Nanobody edits against chemotaxis protein CheD

The target is CheD from the Telluria group, possibly a single domain of it: MAITLPRPAMSANAMQPQQTDVRHVWAGAFAVGTGDMVLTALLGSCVGIGIIWRRKKRCALAHCLLAEAPAGDSGLDIRYVSNAVPALLRGLGARPEDYAELEVVAAGGASLFDHTQSPLRVGERNILAFDRAVATFGLRVVHQFLGGTQGSRITLHCATLTFDTRRLNGG

The starting nanobody (VHH) is: QLQLVESGGGLVQAGGSMRLSCAASGFTSSNEMGWHRQAPGKQRELVAKIILDESVYDDSVKGRFTISRDNTKNTVYLQMNSLKVEDTAVYYCAAAGFSGDYFGRYWGQGTQVTVSS

Predicted structure:
Amino acid sequence: MAITLPRPAMSANAMQPQQTDVRHVWAGAFAVGTGDMVLTALLGSCVGIGIIWRRKKRCALAHCLLAEAPAGDSGLDIRYVSNAVPALLRGLGARPEDYAELEVVAAGGASLFDHTQSPLRVGERNILAFDRAVATFGLRVVHQFLGGTQGSRITLHCATLTFDTRRLNGG
Amino acid sequence: QLQLVESGGGLVQAGGSMRLSCAASGFTSSNEMGWHRQAPGKQRELVAKIILDESVYDDSVKGRFTISRDNTKNTVYLQMNSLKVEDTAVYYCAAAGFSGDYFGRYWGQGTQVTVSS
Repeated sequence: MAITLPRPAMSANAMQPQQTDVRHVWAGAFAVGTGDMVLTALLGSCVGIGIIWRRKKRCALAHCLLAEAPAGDSGLDIRYVSNAVPALLRGLGARPEDYAELEVVAAGGASLFDHTQSPLRVGERNILAFDRAVATFGLRVVHQFLGGTQGSRITLHCATLTFDTRRLNGG
Repeated sequence: QLQLVESGGGLVQAGGSMRLSCAASGFTSSNEMGWHRQAPGKQRELVAKIILDESVYDDSVKGRFTISRDNTKNTVYLQMNSLKVEDTAVYYCAAAGFSGDYFGRYWGQGTQVTVSS
């Protein structure tokens, strides 16, 4: 769980014509969305991998902490990019003949503390693993918001089949 | 209030061991946390990092240092074994976190580790 600071309370007085179903995809998890669902993740060195399947009106988002699953891994641990991409494809119900129409969006992979003199670049390793997975499955990346030194947010709007990526202001 | 407070530093002979502690008020296991060090005349460098139950180490300390977390005490540790003179530095606890749309990086005040030959 990321640290959560209090935000100003939203007033319940306002008439709300409708509400969206916002799903926060936590580290080590993924979700598949349809309809009014909104999938979102806050990303540091982790990578958010989103897929929009426009024809089927489905979206999916994974939040990965680490690049490659170790040898002998079951393939079920979504903390790893290498496991997450196949899991997203299965969760969407996509078969290989569908892969070319999928639209992949990625964000995160920042180097939060790695200024100099350290080869320990978790974010960079996650980006490389993402690139390998895209190549392995022949996926089309339509947007990348990767790297840097700041946190970011990725959001998929399943109702409109759109996405947003943005850098978070830091203190 | 988010706060990182290091303890456990001091003087130790080469080959010895030492355990650093970081009291991490307001942080959780989902926060990326780590230990950095700054030797005299050098830039601060990452030593070890932990998120959830996964840890990553700089090559210079692999096999000698272990980062761990005690969720019941909200504390992150750095166990340092087989210490060398080149491990002499000020060691800082660090964490990164989110509050809604705000992203923050937080540092402790540091604790001195001096390894004598």

The site consists mostly of CheD loops, presenting nonpolar L65, L66, L112, F113 and L120, polar S45 and R79, and the tail at L168 to G171. CheD strands add L42, L43 and R153, and a helix adds V122. Numbering is sequential along each chain and follows no antibody scheme. Every structure, and every judgment that an edit raises, lowers or preserves binding, is computed rather than measured. Each round edits the reference, the best design so far.

Round 1 makes K49M + S99Y. K49, in CDR2, only grazes target V122, and S99, in CDR3, has no stable partner. Predicted binding is improved, and both edits enter the reference. M49 rests against that valine, Y99 stays free, and the framework gains contacts with target T116. A nonpolar side chain plausibly suits the valine better, though neither edit is isolated.

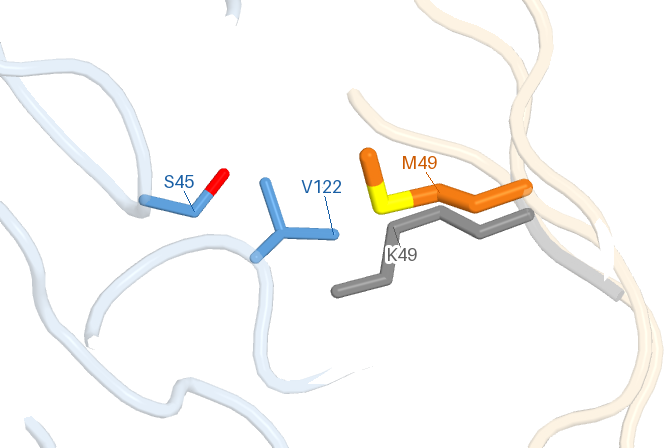
K49M near target S45 and V122, with the old side chain gray, the new one orange and target residues blue. Dashes in these pictures mark polar contacts in a single prediction; the text counts only contacts that most of the models share.

Round 2 tries A95R + F103M in CDR3. A95 brushes target F113, while F103 lies against target L112, Q150, G151 and L168 and forms backbone hydrogen bonds with the tail. The variant ranks far lower. It cannot be placed reliably, so crowding by arginine and loss of the ring are only possible causes.

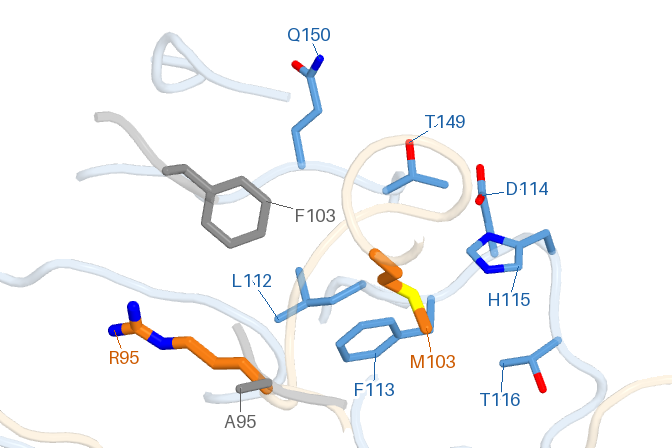
A95R + F103M laid onto the earlier pose, near target L112 to T116, T149 and Q150.

In round 3, L52G removes a CDR2 side chain that touches target A27 and L65. Predicted binding is reduced. Glycine keeps neither contact, and framework hydrogen bonds to target T116 and Q117 disappear. Lost nonpolar packing and a looser loop are likely contributors.

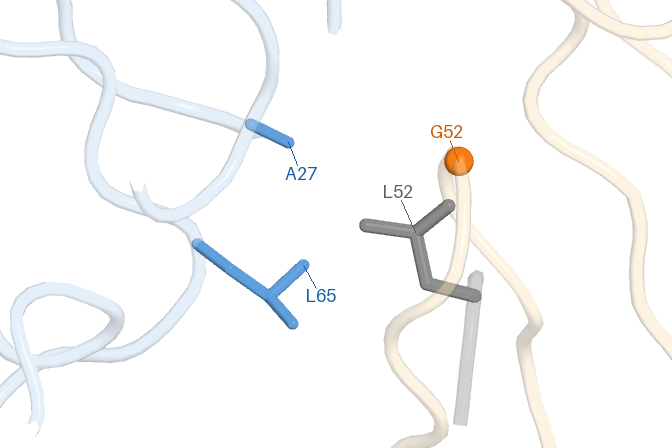
L52G beside target A27 and L65.

Round 4 combines G26D + Y57H. G26, in CDR1, has no lasting target contact, and Y57, in CDR2, skims target L120. The pair ranks higher and is carried forward. The new residues engage CheD no more than the old, and framework H36 loses a hydrogen bond, so the contacts do not explain the gain.

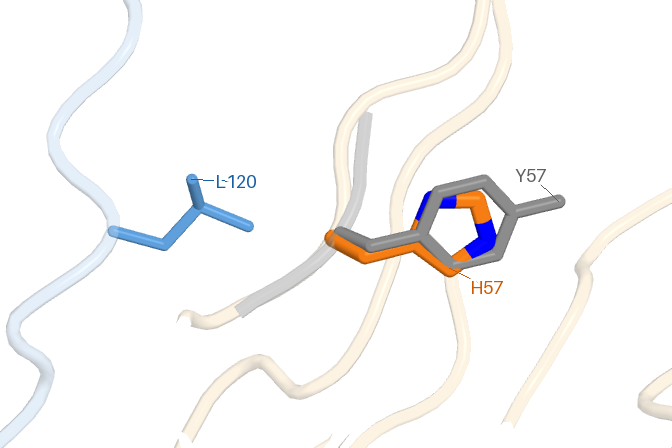
Y57H beside target L120.

Round 5 puts D101K + Y102K into CDR3, where D101 forms a salt bridge with target R153 and Y102 covers target G170. This design is predicted to bind far more weakly. The bridge is gone, K102 hardly reaches the tail, and binder F103 loses its backbone hydrogen bonds. Positive charge near the target arginine is probably unfavorable, although the edits cannot be separated.

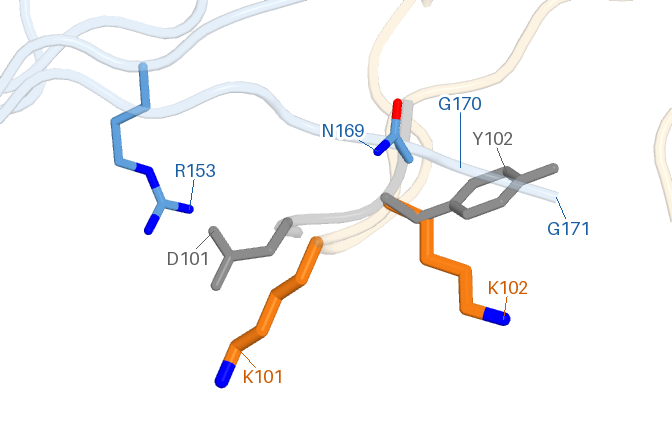
D101K + Y102K with target R153 and N169 to G171.

Round 6 tests E54L in CDR2. E54 lies against target L65, L66, R79 and Y80, forming a salt bridge to the arginine and a hydrogen bond to the tyrosine, with target D77 nearby. The edit is predicted to strengthen binding and joins the reference. Leucine keeps the packing without the polar bonds. Relief of repulsion from the aspartate and a better match to the target leucines may outweigh that loss.

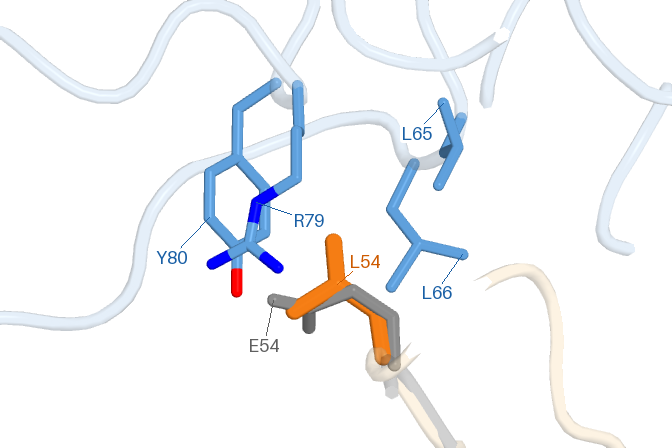
E54L among target L65, L66, R79 and Y80.

Round 7 pairs I51L + A96K. I51, in CDR2, contacts target L65, and A96, in CDR3, sits against target F113. Predicted binding is greatly reduced, and no dependable complex emerges. Lysine may be too long and polar for the space beside the phenylalanine, but I51L could also contribute.

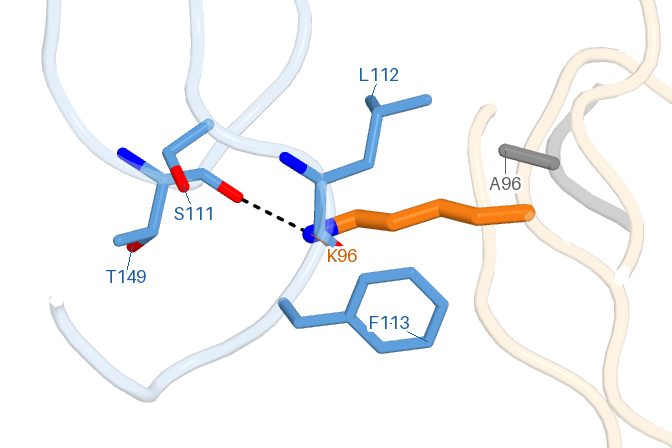
A96K near target S111, L112, F113 and T149.

Round 8 introduces F98W + R105N in CDR3. F98 meets target L42, L43 and L168. R105 hydrogen-bonds to the backbone of target L112, T149 and G171 and lies along target F113. The variant ranks far lower. W98 retains the leucine contacts, whereas N105 makes only glancing ones, and the salt bridge from binder D101 is lost. Asparagine's short reach is a likely cause, though tryptophan's bulk may also shift the loop.

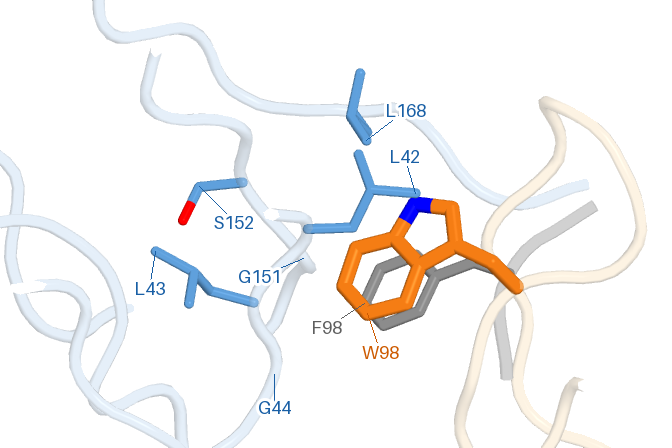
F98W near target L42, L43, G151 and L168.

Round 9 makes E32Q + Y102S. E32, in CDR1, hydrogen-bonds to both the backbone and side chain of target S45, and Y102 rests on target N169 and G170. The pair is predicted to impair binding. Q32 keeps only the side-chain bond, S102 scarcely meets the tail, and binder R105 lets go of target G171. Either edit could be responsible.

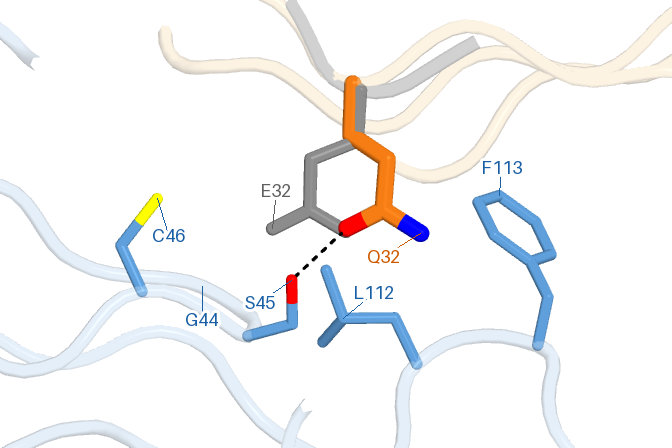
E32Q near target G44, S45 and C46.

Round 10 tries Y106N, at a CDR3 position with no persistent target contact. Predicted binding is essentially unchanged, and the reference stands. N106 just brushes target F113, consistent with a peripheral position.

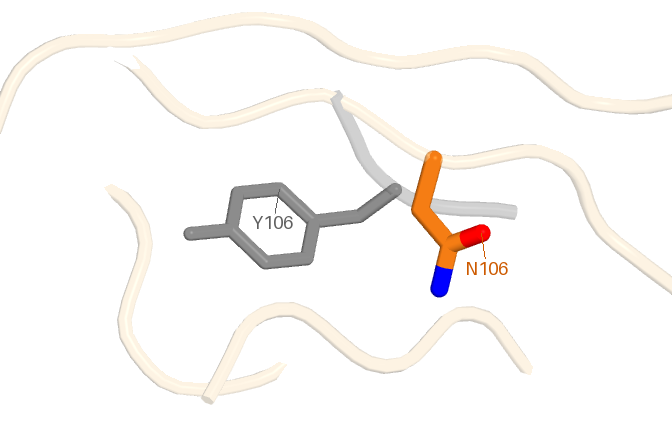
Y106N, with no target residue close enough to draw.

In round 11, L52F enlarges the leucine that touches target A27 and L65. The variant ranks about level and is not kept. Phenylalanine still contacts target L65, which glycine did not, suggesting that covering this leucine is the position's main role.

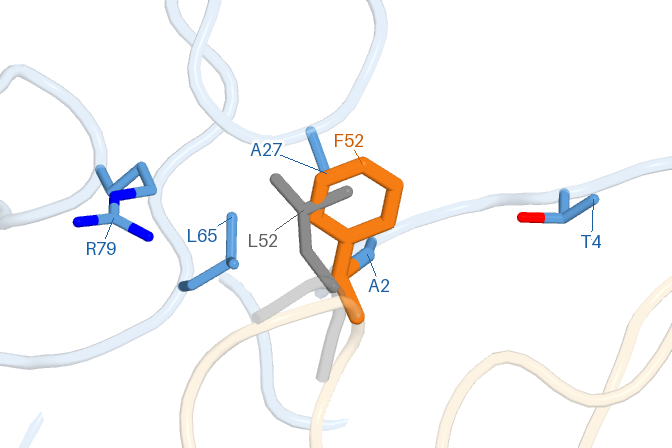
L52F near target A27, L65 and R79.

Round 12 applies E32I to the glutamate bonded to target S45. Predicted binding is reduced. Isoleucine leans on target L112 instead, and its side chain cannot hydrogen-bond. Losing the serine apparently costs more than new polar contacts from binder Y102 and R105 return.

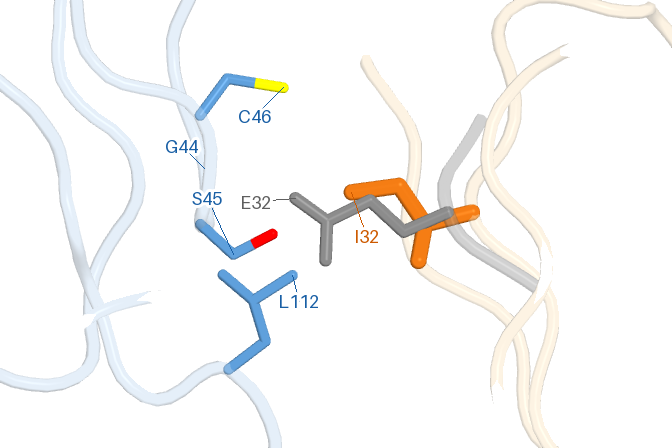
E32I near target G44, S45, C46 and L112.

Round 13, F98Y, adds a hydroxyl to the ring lying on target L42, L43 and L168. Predicted binding is about the same, so F98 stays. Tyrosine preserves the packing and hydrogen-bonds to the backbone of target G44, perhaps only repaying the cost of taking the hydroxyl out of water.

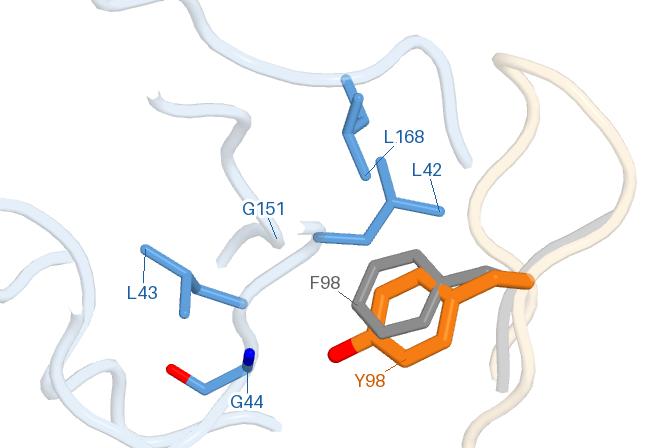
F98Y with target L42, L43, G44 and L168.

Round 14 tests E32N, again replacing the partner of target S45. The design is predicted to bind far more weakly, and its placement is uncertain. Asparagine is shorter and uncharged. Together with the glutamine and isoleucine variants, this suggests that the site favors glutamate's reach and charge, though no contacts explain the size of the drop.

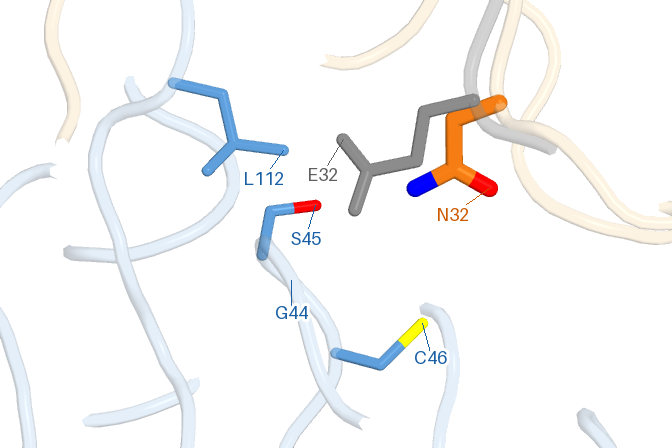
E32N laid onto the earlier pose, near target G44, S45, C46 and L112.

Round 15 makes M49Y, where methionine rests against target V122. The variant is predicted to bind more tightly and becomes the reference. Y49 has the same partner, while binder F103 and R105 shed some packing. The broad, rigid ring may cover the valine better than methionine or lysine, but the contacts alone do not show why it wins.

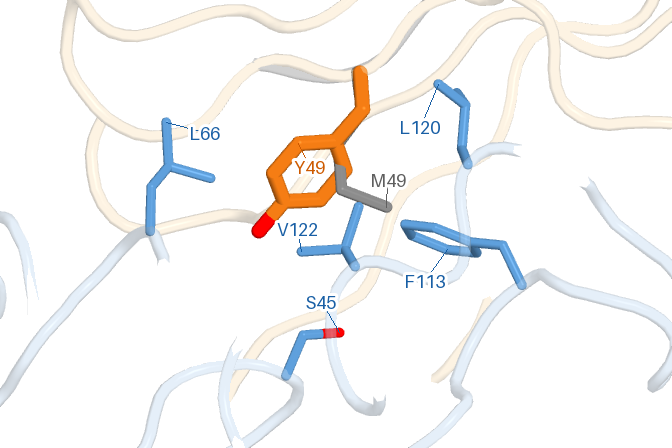
M49Y near target L66, F113, L120 and V122.

Round 16 combines D58V + R105A. D58, in CDR2, touches target P119 and L120, and R105 bonds to the backbone of target L112 and T149. The pair ranks lower. Valine preserves the aspartate's contacts, but alanine loses the arginine's bonds, and binder F103 loses its bond to target G171. This points to R105A without isolating it.

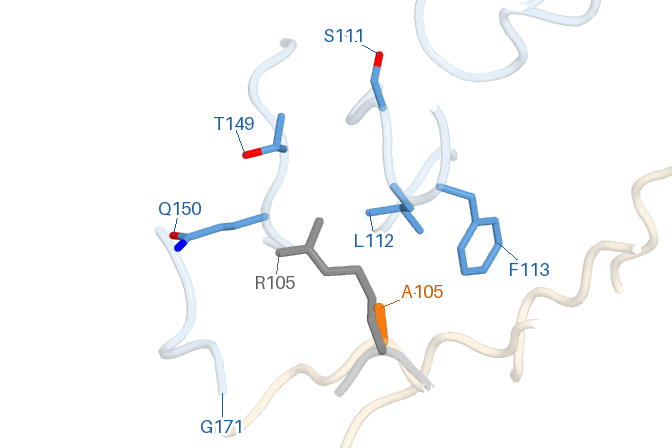
R105A near target L112, F113, T149 and G171.

Round 17 tries L54Y + R105Q. L54 sits among target L65, L66, R79 and Y80, and R105 holds the backbone of target L112 and T149. Predicted binding is sharply reduced. Y54 retains only target L66, while Q105 bonds to the backbone of target F113 and T149. Tyrosine may fit its patch poorly, and glutamine may be an incomplete substitute for arginine.

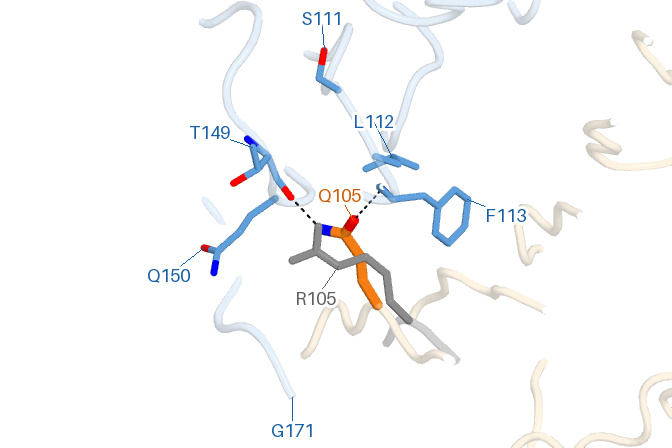
R105Q near target L112, F113, T149 and G171.

Round 18 makes L52F + Y102E. L52 touches target A27 and L65, while Y102 lies over target N169 and G170 and bonds to the backbone of target G171. The variant ranks far lower. F52 still meets target L65, but E102 nearly loses the tail. Since L52F alone was neutral on an earlier reference, Y102E is the likelier cause.

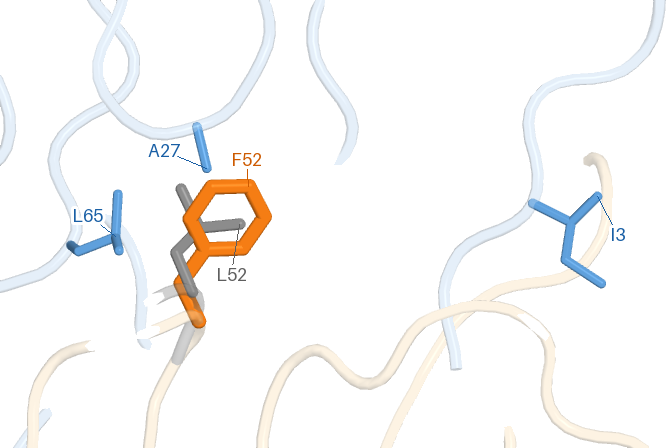
L52F near target I3, A27 and L65.

The best design overall comes from round 15 and carries G26D + K49Y + E54L + Y57H + S99Y. It ranks far higher than the start, with a confidently predicted interface. Its sequence is: QLQLVESGGGLVQAGGSMRLSCAASDFTSSNEMGWHRQAPGKQRELVAYIILDLSVHDDSVKGRFTISRDNTKNTVYLQMNSLKVEDTAVYYCAAAGFYGDYFGRYWGQGTQVTVSS

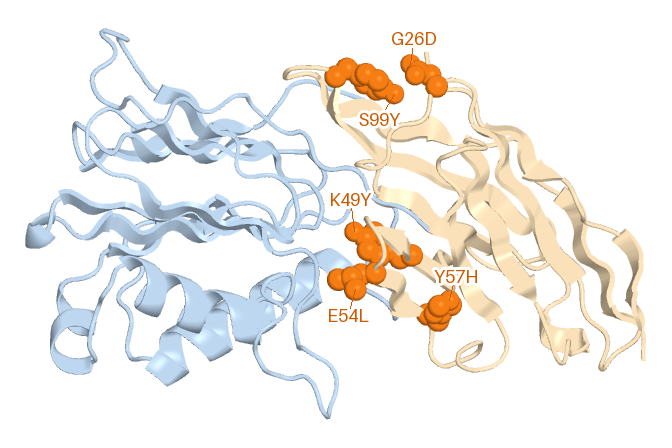
The final complex, with the target pale blue, the binder pale orange and side chains that differ from the start as orange spheres.

The predictions favor a binder whose CDR2 covers CheD's nonpolar surface: tyrosine at 49 against target V122, leucine or phenylalanine at 52 against target L65, and leucine at 54 among target L65, L66, R79 and Y80. In CDR3 they favor phenylalanine or tyrosine at 98 on target L42, L43 and L168. Paired edits also suggest keeping aromatic rings at 102 and 103 along the target's tail, and small residues at 95 and 96 beside target F113.

The favored polar anchors are binder E32 for target S45 and, again from paired edits, binder D101 for target R153 and binder R105 for the target backbone. The predictions argue against replacing these anchors, stripping the side chain from 52, or putting long, positively charged residues next to target F113 or R153.